Researcher: What surface of the target does the binder cover?

Modeller: A stretch of beta strands and neighbouring loops, where isoleucines lie among charged side chains. The target is an Activator of Hsp90 ATPase homologue 1/2-like C-terminal domain-containing protein. Every structure described here, and every gain, loss or lack of change in binding, is computed rather than measured.

Researcher: The target sequence is: MANIKHLITISCSANTIYRALTTKKGIQGWWTPDTVIEPAVDSIAEFTFGERYHNKMIIKDLQPDRRVEWECIEGDKEWIGTVFIFDLEDNDGKTILRFSQNNWREATDFYAYCNFQWGQYMVSLKHYCETGKGSPFDPNNFE

The starting design, a 76-residue minibinder, is: GRLERGQRVLDYVERLRVRYPALRAVDPLEVYGGTVRQFLAEPSFTEEDVDRLEANAQRLARLLEARRRARERAAQ

Predicted starting complex, target first:
């Protein structure tokens, strides 16, 4: 079993990041424009990347300004059962974000690919929260 | 075999749907049941796939049971 982990510091409040993680507008700003989400525990969020990737997450935990937790229950075979955690810690005018995608069955080539992609999207999230402009998936640019 | 085990996982998920009626428009157990069905429809699914599907179903069941108990406590 393997876990993907990234730690970054973002020059904004935890509230700004929490909204970026829990609203349609937020997710569309840094990750994917094709998003269905509402900030409610046990609801299903949907994140789509063109025609290739369609993922459904159950929202497992929402602690305002502190924590967001999803679990993949439909999507890529290797993603099913993985658990996404976004932990936020206020740090003197900035926020530490600890991201993880846990419970991977093994460290496959796809795991390594996702690890790199998550690093890039954590930078996208940082830029979105700091400037209002991220680098979400572009459905008009073939990935 | 793995097909019989896979069918038992699907049957288990369906029993969970009876025990844990959906509280929102989208039922997570219906979504997960669809995932299990997709695996069973692939002739190449493995014993490891079944092990993981079963473990995931059990984890989802524990989540839903915890939610049910929390709702009951809040209603007292």
């Amino acid at each position: 079993m393997a876990n993907i982990k990234h730690l970054i510091t973002i020059s904004c409040s935890a509230n700004t990041i929490y909204r970026a993680l829990t609203t349609k507008k937020g997710i569309q700003g840094w990750w994917t424009p094709d998003t269905v989400i509402e900030p409610a525990v046990d609801s299903i969020a949907e994140f789509t990347f063109g025609e290739r990737y369609h993922n459904k997450m159950i929202i497992k935990d929402l602690q305002p300004d502190r924590r967001v937790e999803w679990e993949c229950i439909e999507g890529d075979k290797e993603w099913i059962g993985t658990v996404f955690i976004f932990d936020l810690e206020d740090n003197d005018g900035k926020t530490i974000l600890r991201f993880s995608q846990n419970n991977w069955r093994e460290a496959t080539d796809f795991y390594a690919y996702c690890n790199f992609q998550w690093g890039q999207y954590m930078v996208s999230l940082k830029h979105y929260c700091e400037t209002g402009k991220g680098s979400p998936f572009d459905p008009n640019n073939f990935e | 075999g793995r097909l019989e085990r896979g069918q038992r996982v699907l049957d288990y998920v369906e029993r969970l749907r009876v025990r844990y009626p959906a509280l929102r428009a989208v039922d997570p157990l219906e979504v997960y049941g669809g995932t299990v069905r997709q695996f069973l429809a692939e002739p190449s699914f493995t014993e490891e796939d079944v092990d993981r599907l079963e473990a995931n179903a059990q984890r989802l069941a524990r989540l839903l049971e915890a939610r049910r108990r929390a709702r009951e406590r809040a209603a007292q």

With that as the running best, what does the binder edit R52W do?

Modeller: Arg52, in helix 3, rests against the target's Arg105. The variant is predicted to bind much more weakly. It has no reliable pose, so a poor fit for the bulky ring is only a guess.

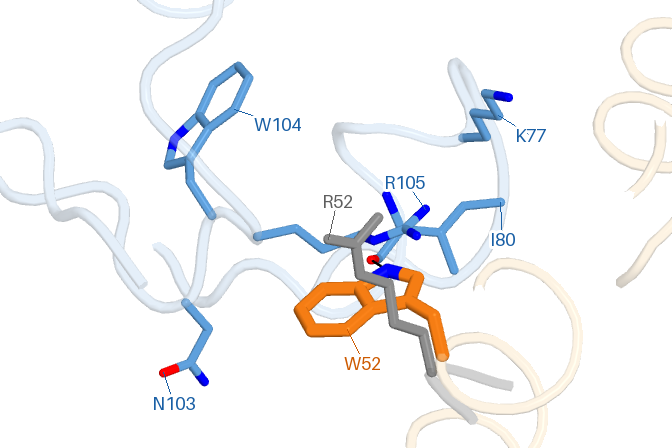
R52W near target Lys77, Ile80 and Arg105, with the old side chain gray, the new one orange and target residues blue. The close-ups each come from a single predicted structure, whose polar contacts are dashed; some don't hold up in repeat predictions, and the text doesn't count them.

Researcher: What about N56Y?

Modeller: Asn56, in helix 3, only grazes target Ile80, Gly81 and Asn103. Predicted binding is far weaker. The binder cannot be placed with confidence; perhaps there is too little room for tyrosine.

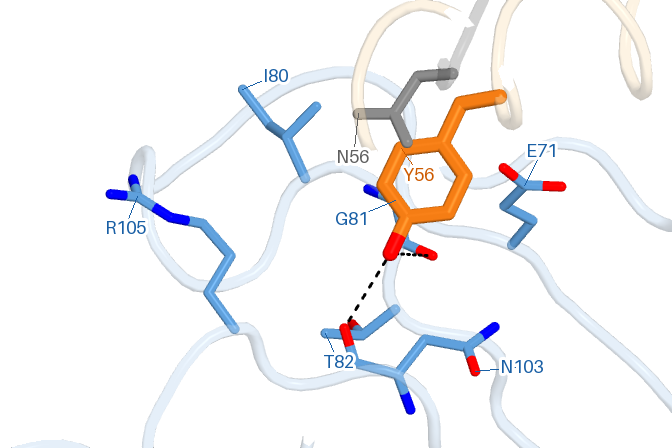
N56Y beside target Ile80, Gly81 and Asn103.

Researcher: And R59L?

Modeller: Arg59, also in helix 3, forms a salt bridge with target Glu71 and a hydrogen bond to the backbone of target Gly81, though it lies near the target's positive Lys60. With leucine, the design is expected to bind much more weakly. No clear pose emerges. Losing both polar links probably outweighs any relief from repulsion.

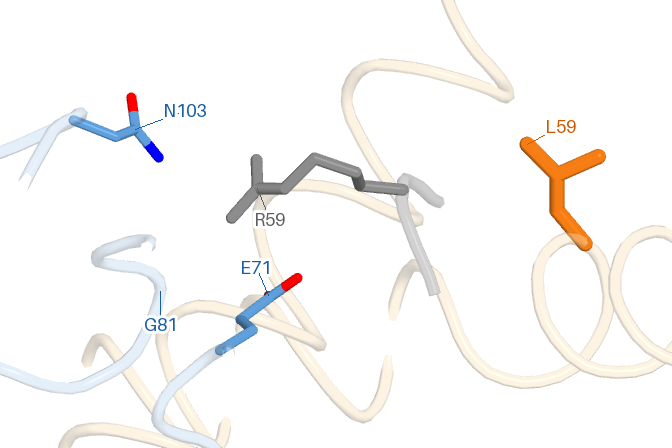
R59L overlaid on the earlier pose, with target Glu71, Gly81 and Asn103.

Researcher: What does reversing a charge with R52E do?

Modeller: It replaces the arginine lying against target Arg105, and the variant is predicted to bind far more weakly. Yet the glutamate keeps that packing and adds a salt bridge to Arg105. The contacts do not explain this loss.

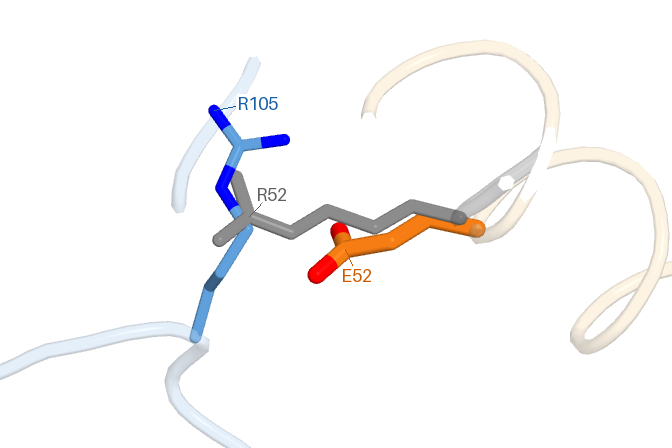
R52E next to target Arg105.

Researcher: How does T35S+L60S fare?

Modeller: Thr35, in helix 2, hydrogen-bonds to the backbone of target Ile73 and leans on target Ile80. Leu60, in helix 3, just brushes target Ile58. Much weaker binding is predicted, with no dependable pose. Both serines remove nonpolar surface, but their effects cannot be separated.

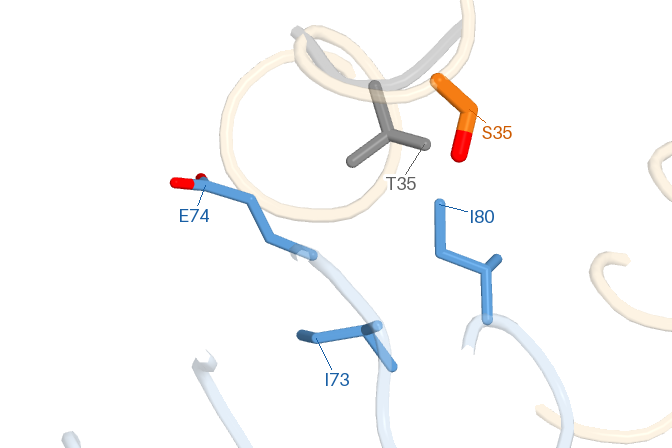
T35S overlaid on the earlier pose, with target Ile73, Glu74 and Ile80.

Researcher: And R52K?

Modeller: This keeps the positive charge of the arginine that meets target Arg105. The variant is predicted to bind more weakly, a smaller loss than with tryptophan or glutamate. Lysine leaves Arg105 and hydrogen-bonds to the backbone of target Lys77. Charge alone apparently cannot replace arginine's reach and flat tip.

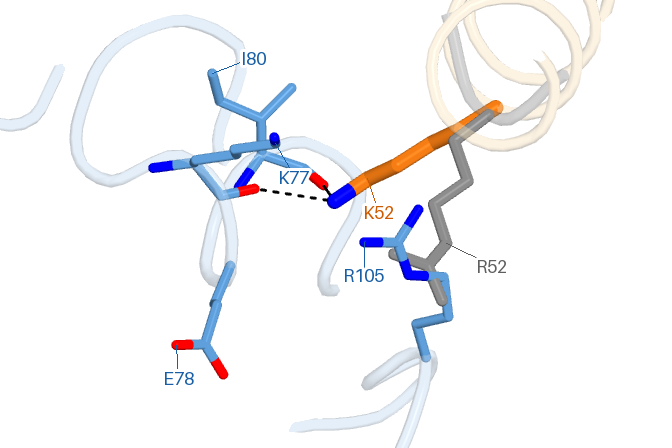
R52K among target Lys77, Glu78, Ile80 and Arg105.

Researcher: What happens with V31Y?

Modeller: Val31, in helix 2, nestles against target Lys56, Ile73 and Glu74. The tyrosine variant is computed to bind much more weakly. Its placement is uncertain, but a large ring may overfill a site that accommodates valine.

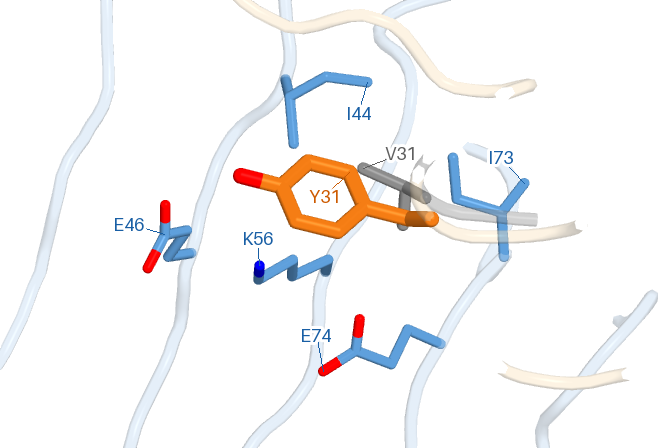
V31Y overlaid on the earlier pose, near target Lys56, Ile73 and Glu74.

Researcher: What about R52D?

Modeller: A short acid replaces the arginine beside target Arg105. Predicted binding is far weaker, and no trustworthy pose results. Since aromatic, acidic and lysine replacements all lose ground, arginine's particular shape and charge may both matter here.

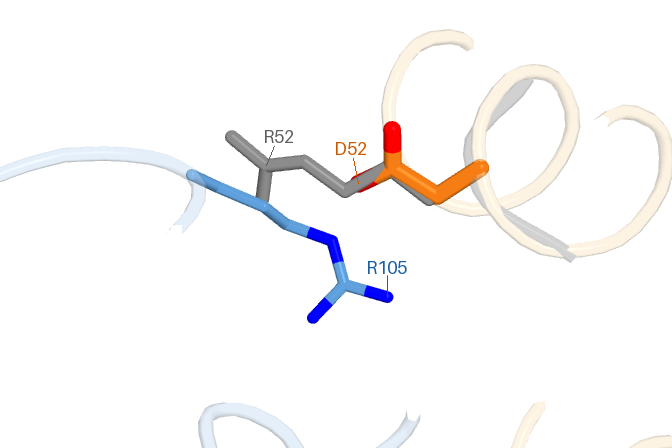
R52D overlaid on the earlier pose, beside target Arg105.

Researcher: And Y32F+R67W?

Modeller: Tyr32, in helix 2, makes glancing contact with target Ile73 and Ile80. Arg67, in helix 3, lies against target Val41 and Asp42, pairs with the latter's charge, and hydrogen-bonds to the backbone of target Lys60. This variant is predicted to bind much more weakly. Its contacts are unresolved. Losing the salt bridge is a plausible cause, although the missing tyrosine hydroxyl could contribute.

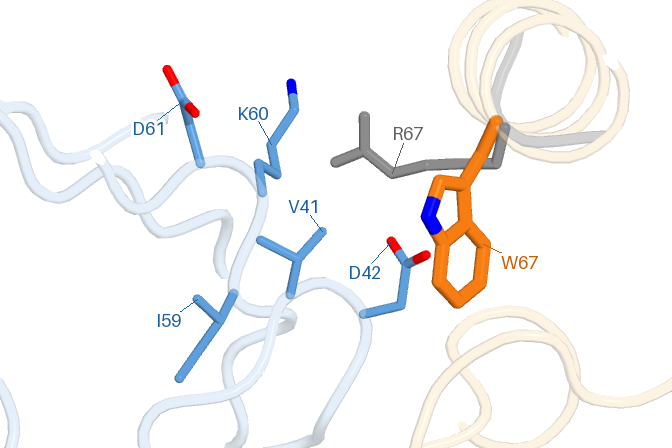
R67W overlaid on the earlier pose, with target Val41, Asp42 and Lys60.

Researcher: What comes of V31T+T35S?

Modeller: The binder's Val31 touches target Lys56, Ile73 and Glu74, while its Thr35 engages target Ile73 and Ile80. The design is expected to bind far more weakly and lacks a convincing pose. One edit swaps a methyl for a hydroxyl and the other deletes a methyl, so either might erode packing around the isoleucines.

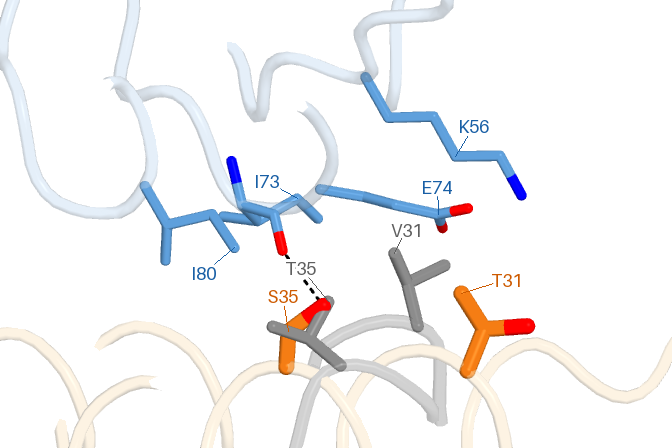
V31T+T35S with target Lys56, Ile73, Glu74 and Ile80.

Researcher: And P28W?

Modeller: Pro28, in helix 2, sits on target Ile58. With tryptophan, predicted binding is much weaker. No arrangement is reliable; the ring may be too large, or proline's rigidity may help shape the binder here.

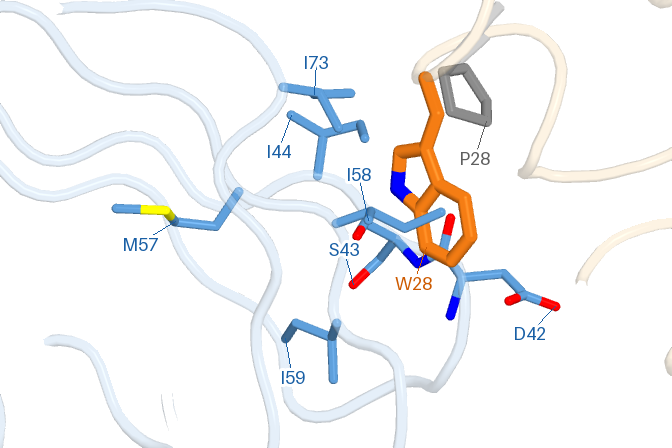
P28W overlaid on the earlier pose, near target Ile44, Ile58 and Ile73.

Researcher: How about D49S+R59S?

Modeller: Asp49, in helix 3, forms a salt bridge with target Lys77, and the binder's Arg59 links to target Glu71 and Gly81. The variant is predicted to bind far more weakly. Its pose is uncertain, but short, neutral serines cannot maintain either salt bridge, which may account for the loss.

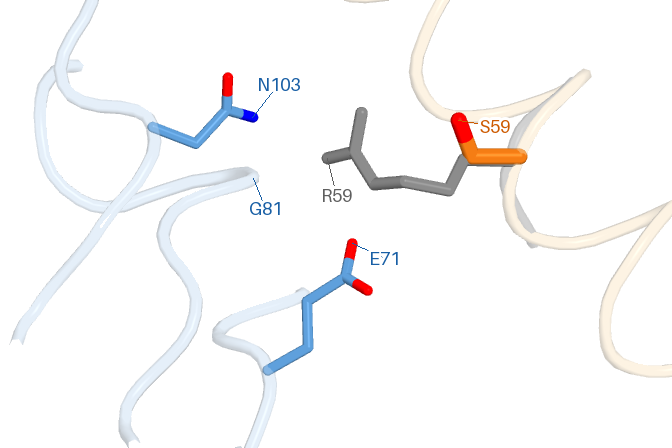
R59S overlaid on the earlier pose, with target Glu71, Gly81 and Asn103.

Researcher: What does P28L+R67M give?

Modeller: The proline contacts target Ile58, and the arginine holds target Asp42 and the backbone of Lys60. Much weaker binding is predicted, without a well-defined pose. Methionine is long but uncharged, and leucine lacks proline's backbone constraint; either change could be responsible.

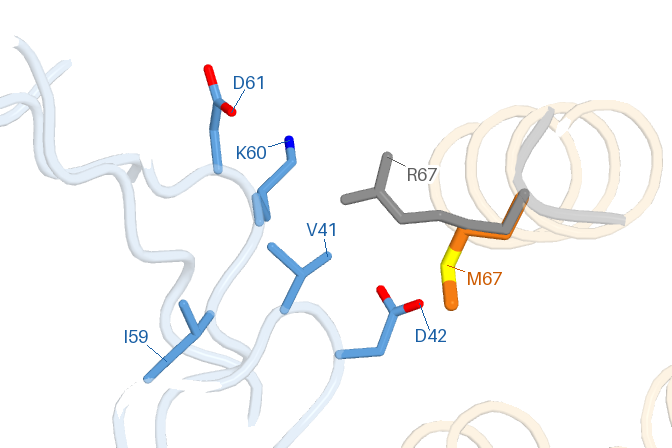
R67M overlaid on the earlier pose, with target Val41, Asp42 and Lys60.

Researcher: And L64F?

Modeller: Leu64, in helix 3, has no consistent contact with the target. The variant is predicted to bind much more tightly and becomes the running best. Phe64 packs against target Ile58, and the binder's Pro28 gains contact with target Ile44. The ring probably reaches nonpolar surface that leucine left uncovered.

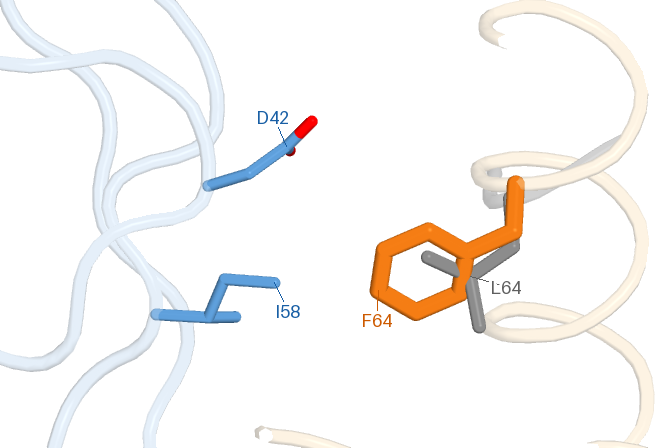
L64F beside target Asp42 and Ile58.

Researcher: With L64F carried forward, what does P28I+R67K do?

Modeller: Pro28 now rests on target Ile44 and Ile58, while the binder's Arg67 still engages target Asp42 and Lys60. Against the new running best, this variant is predicted to bind far more weakly, and it cannot be positioned reliably. Lysine may fail to bridge both partners, or isoleucine may fit poorly in proline's place.

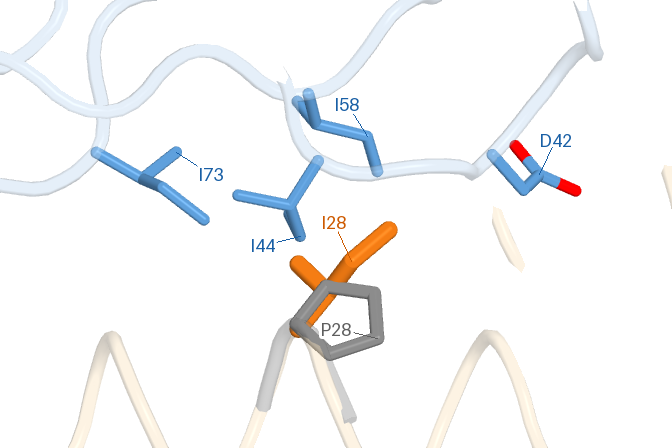
P28I overlaid on the earlier pose, near target Ile44, Ile58 and Ile73.

Researcher: And Q38R+E48S, also on the L64F design?

Modeller: Gln38, in helix 2, makes no lasting target contact. Glu48, in helix 3, touches target Arg105 in this design and forms a salt bridge with it. The variant is predicted to bind more tightly, so both edits are kept. Arg38 forms a salt bridge with target Glu74 and hydrogen-bonds to the backbone of target Gly75, while Ser48 has no steady partner on the target. The binder's Thr35 gains a hydrogen bond to target Glu74, and its Val31 loses contact with that residue. The new polar links may outweigh the lost bridge, but neither edit appears alone, so neither can take the credit.

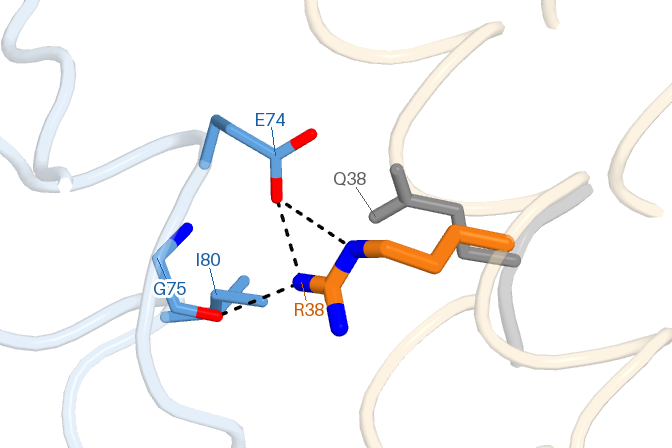
Q38R with target Glu74, Gly75 and Ile80.

Researcher: Which design is best overall?

Modeller: The one carrying Q38R+E48S+L64F, which has a confidently modelled interface and is predicted to bind much more tightly than the start. Its sequence is: GRLERGQRVLDYVERLRVRYPALRAVDPLEVYGGTVRRFLAEPSFTESDVDRLEANAQRLARLFEARRRARERAAQ

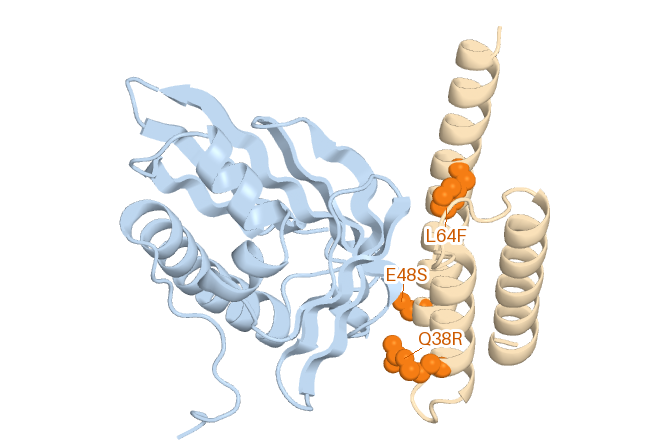
The whole final complex, with the target pale blue, the binder pale orange and side chains that differ from the start as orange spheres.

Researcher: What does this target want from a binder?

Modeller: The predictions favor well-fitted cover for its isoleucines. The binder's compact Pro28 covers target Ile44 and Ile58, and its aromatic Phe64 joins in on Ile58, the only gain traced to a single edit. Binder Val31, Tyr32 and Leu60 gather on target Ile73, while binder Thr35 and Phe39 cover target Ile80.

Around that patch, they favor arginines that reach both an acid and the target's backbone. Binder Arg59 pairs with target Glu71, binder Arg67 with target Asp42, and binder Arg38 with target Glu74, though the evidence for the latter two comes from paired edits. The binder's acidic Asp49 complements target Lys77. Its position 52 prefers arginine to every replacement tried, despite the like charge of target Arg105.

The predictions argue against large rings at binder positions 28, 31, 52 and 56, against removing the salt-bridging arginines, and, less certainly, against trimming Thr35 to serine. They favor keeping those contacts and extending the interface from positions that do not yet reach the target.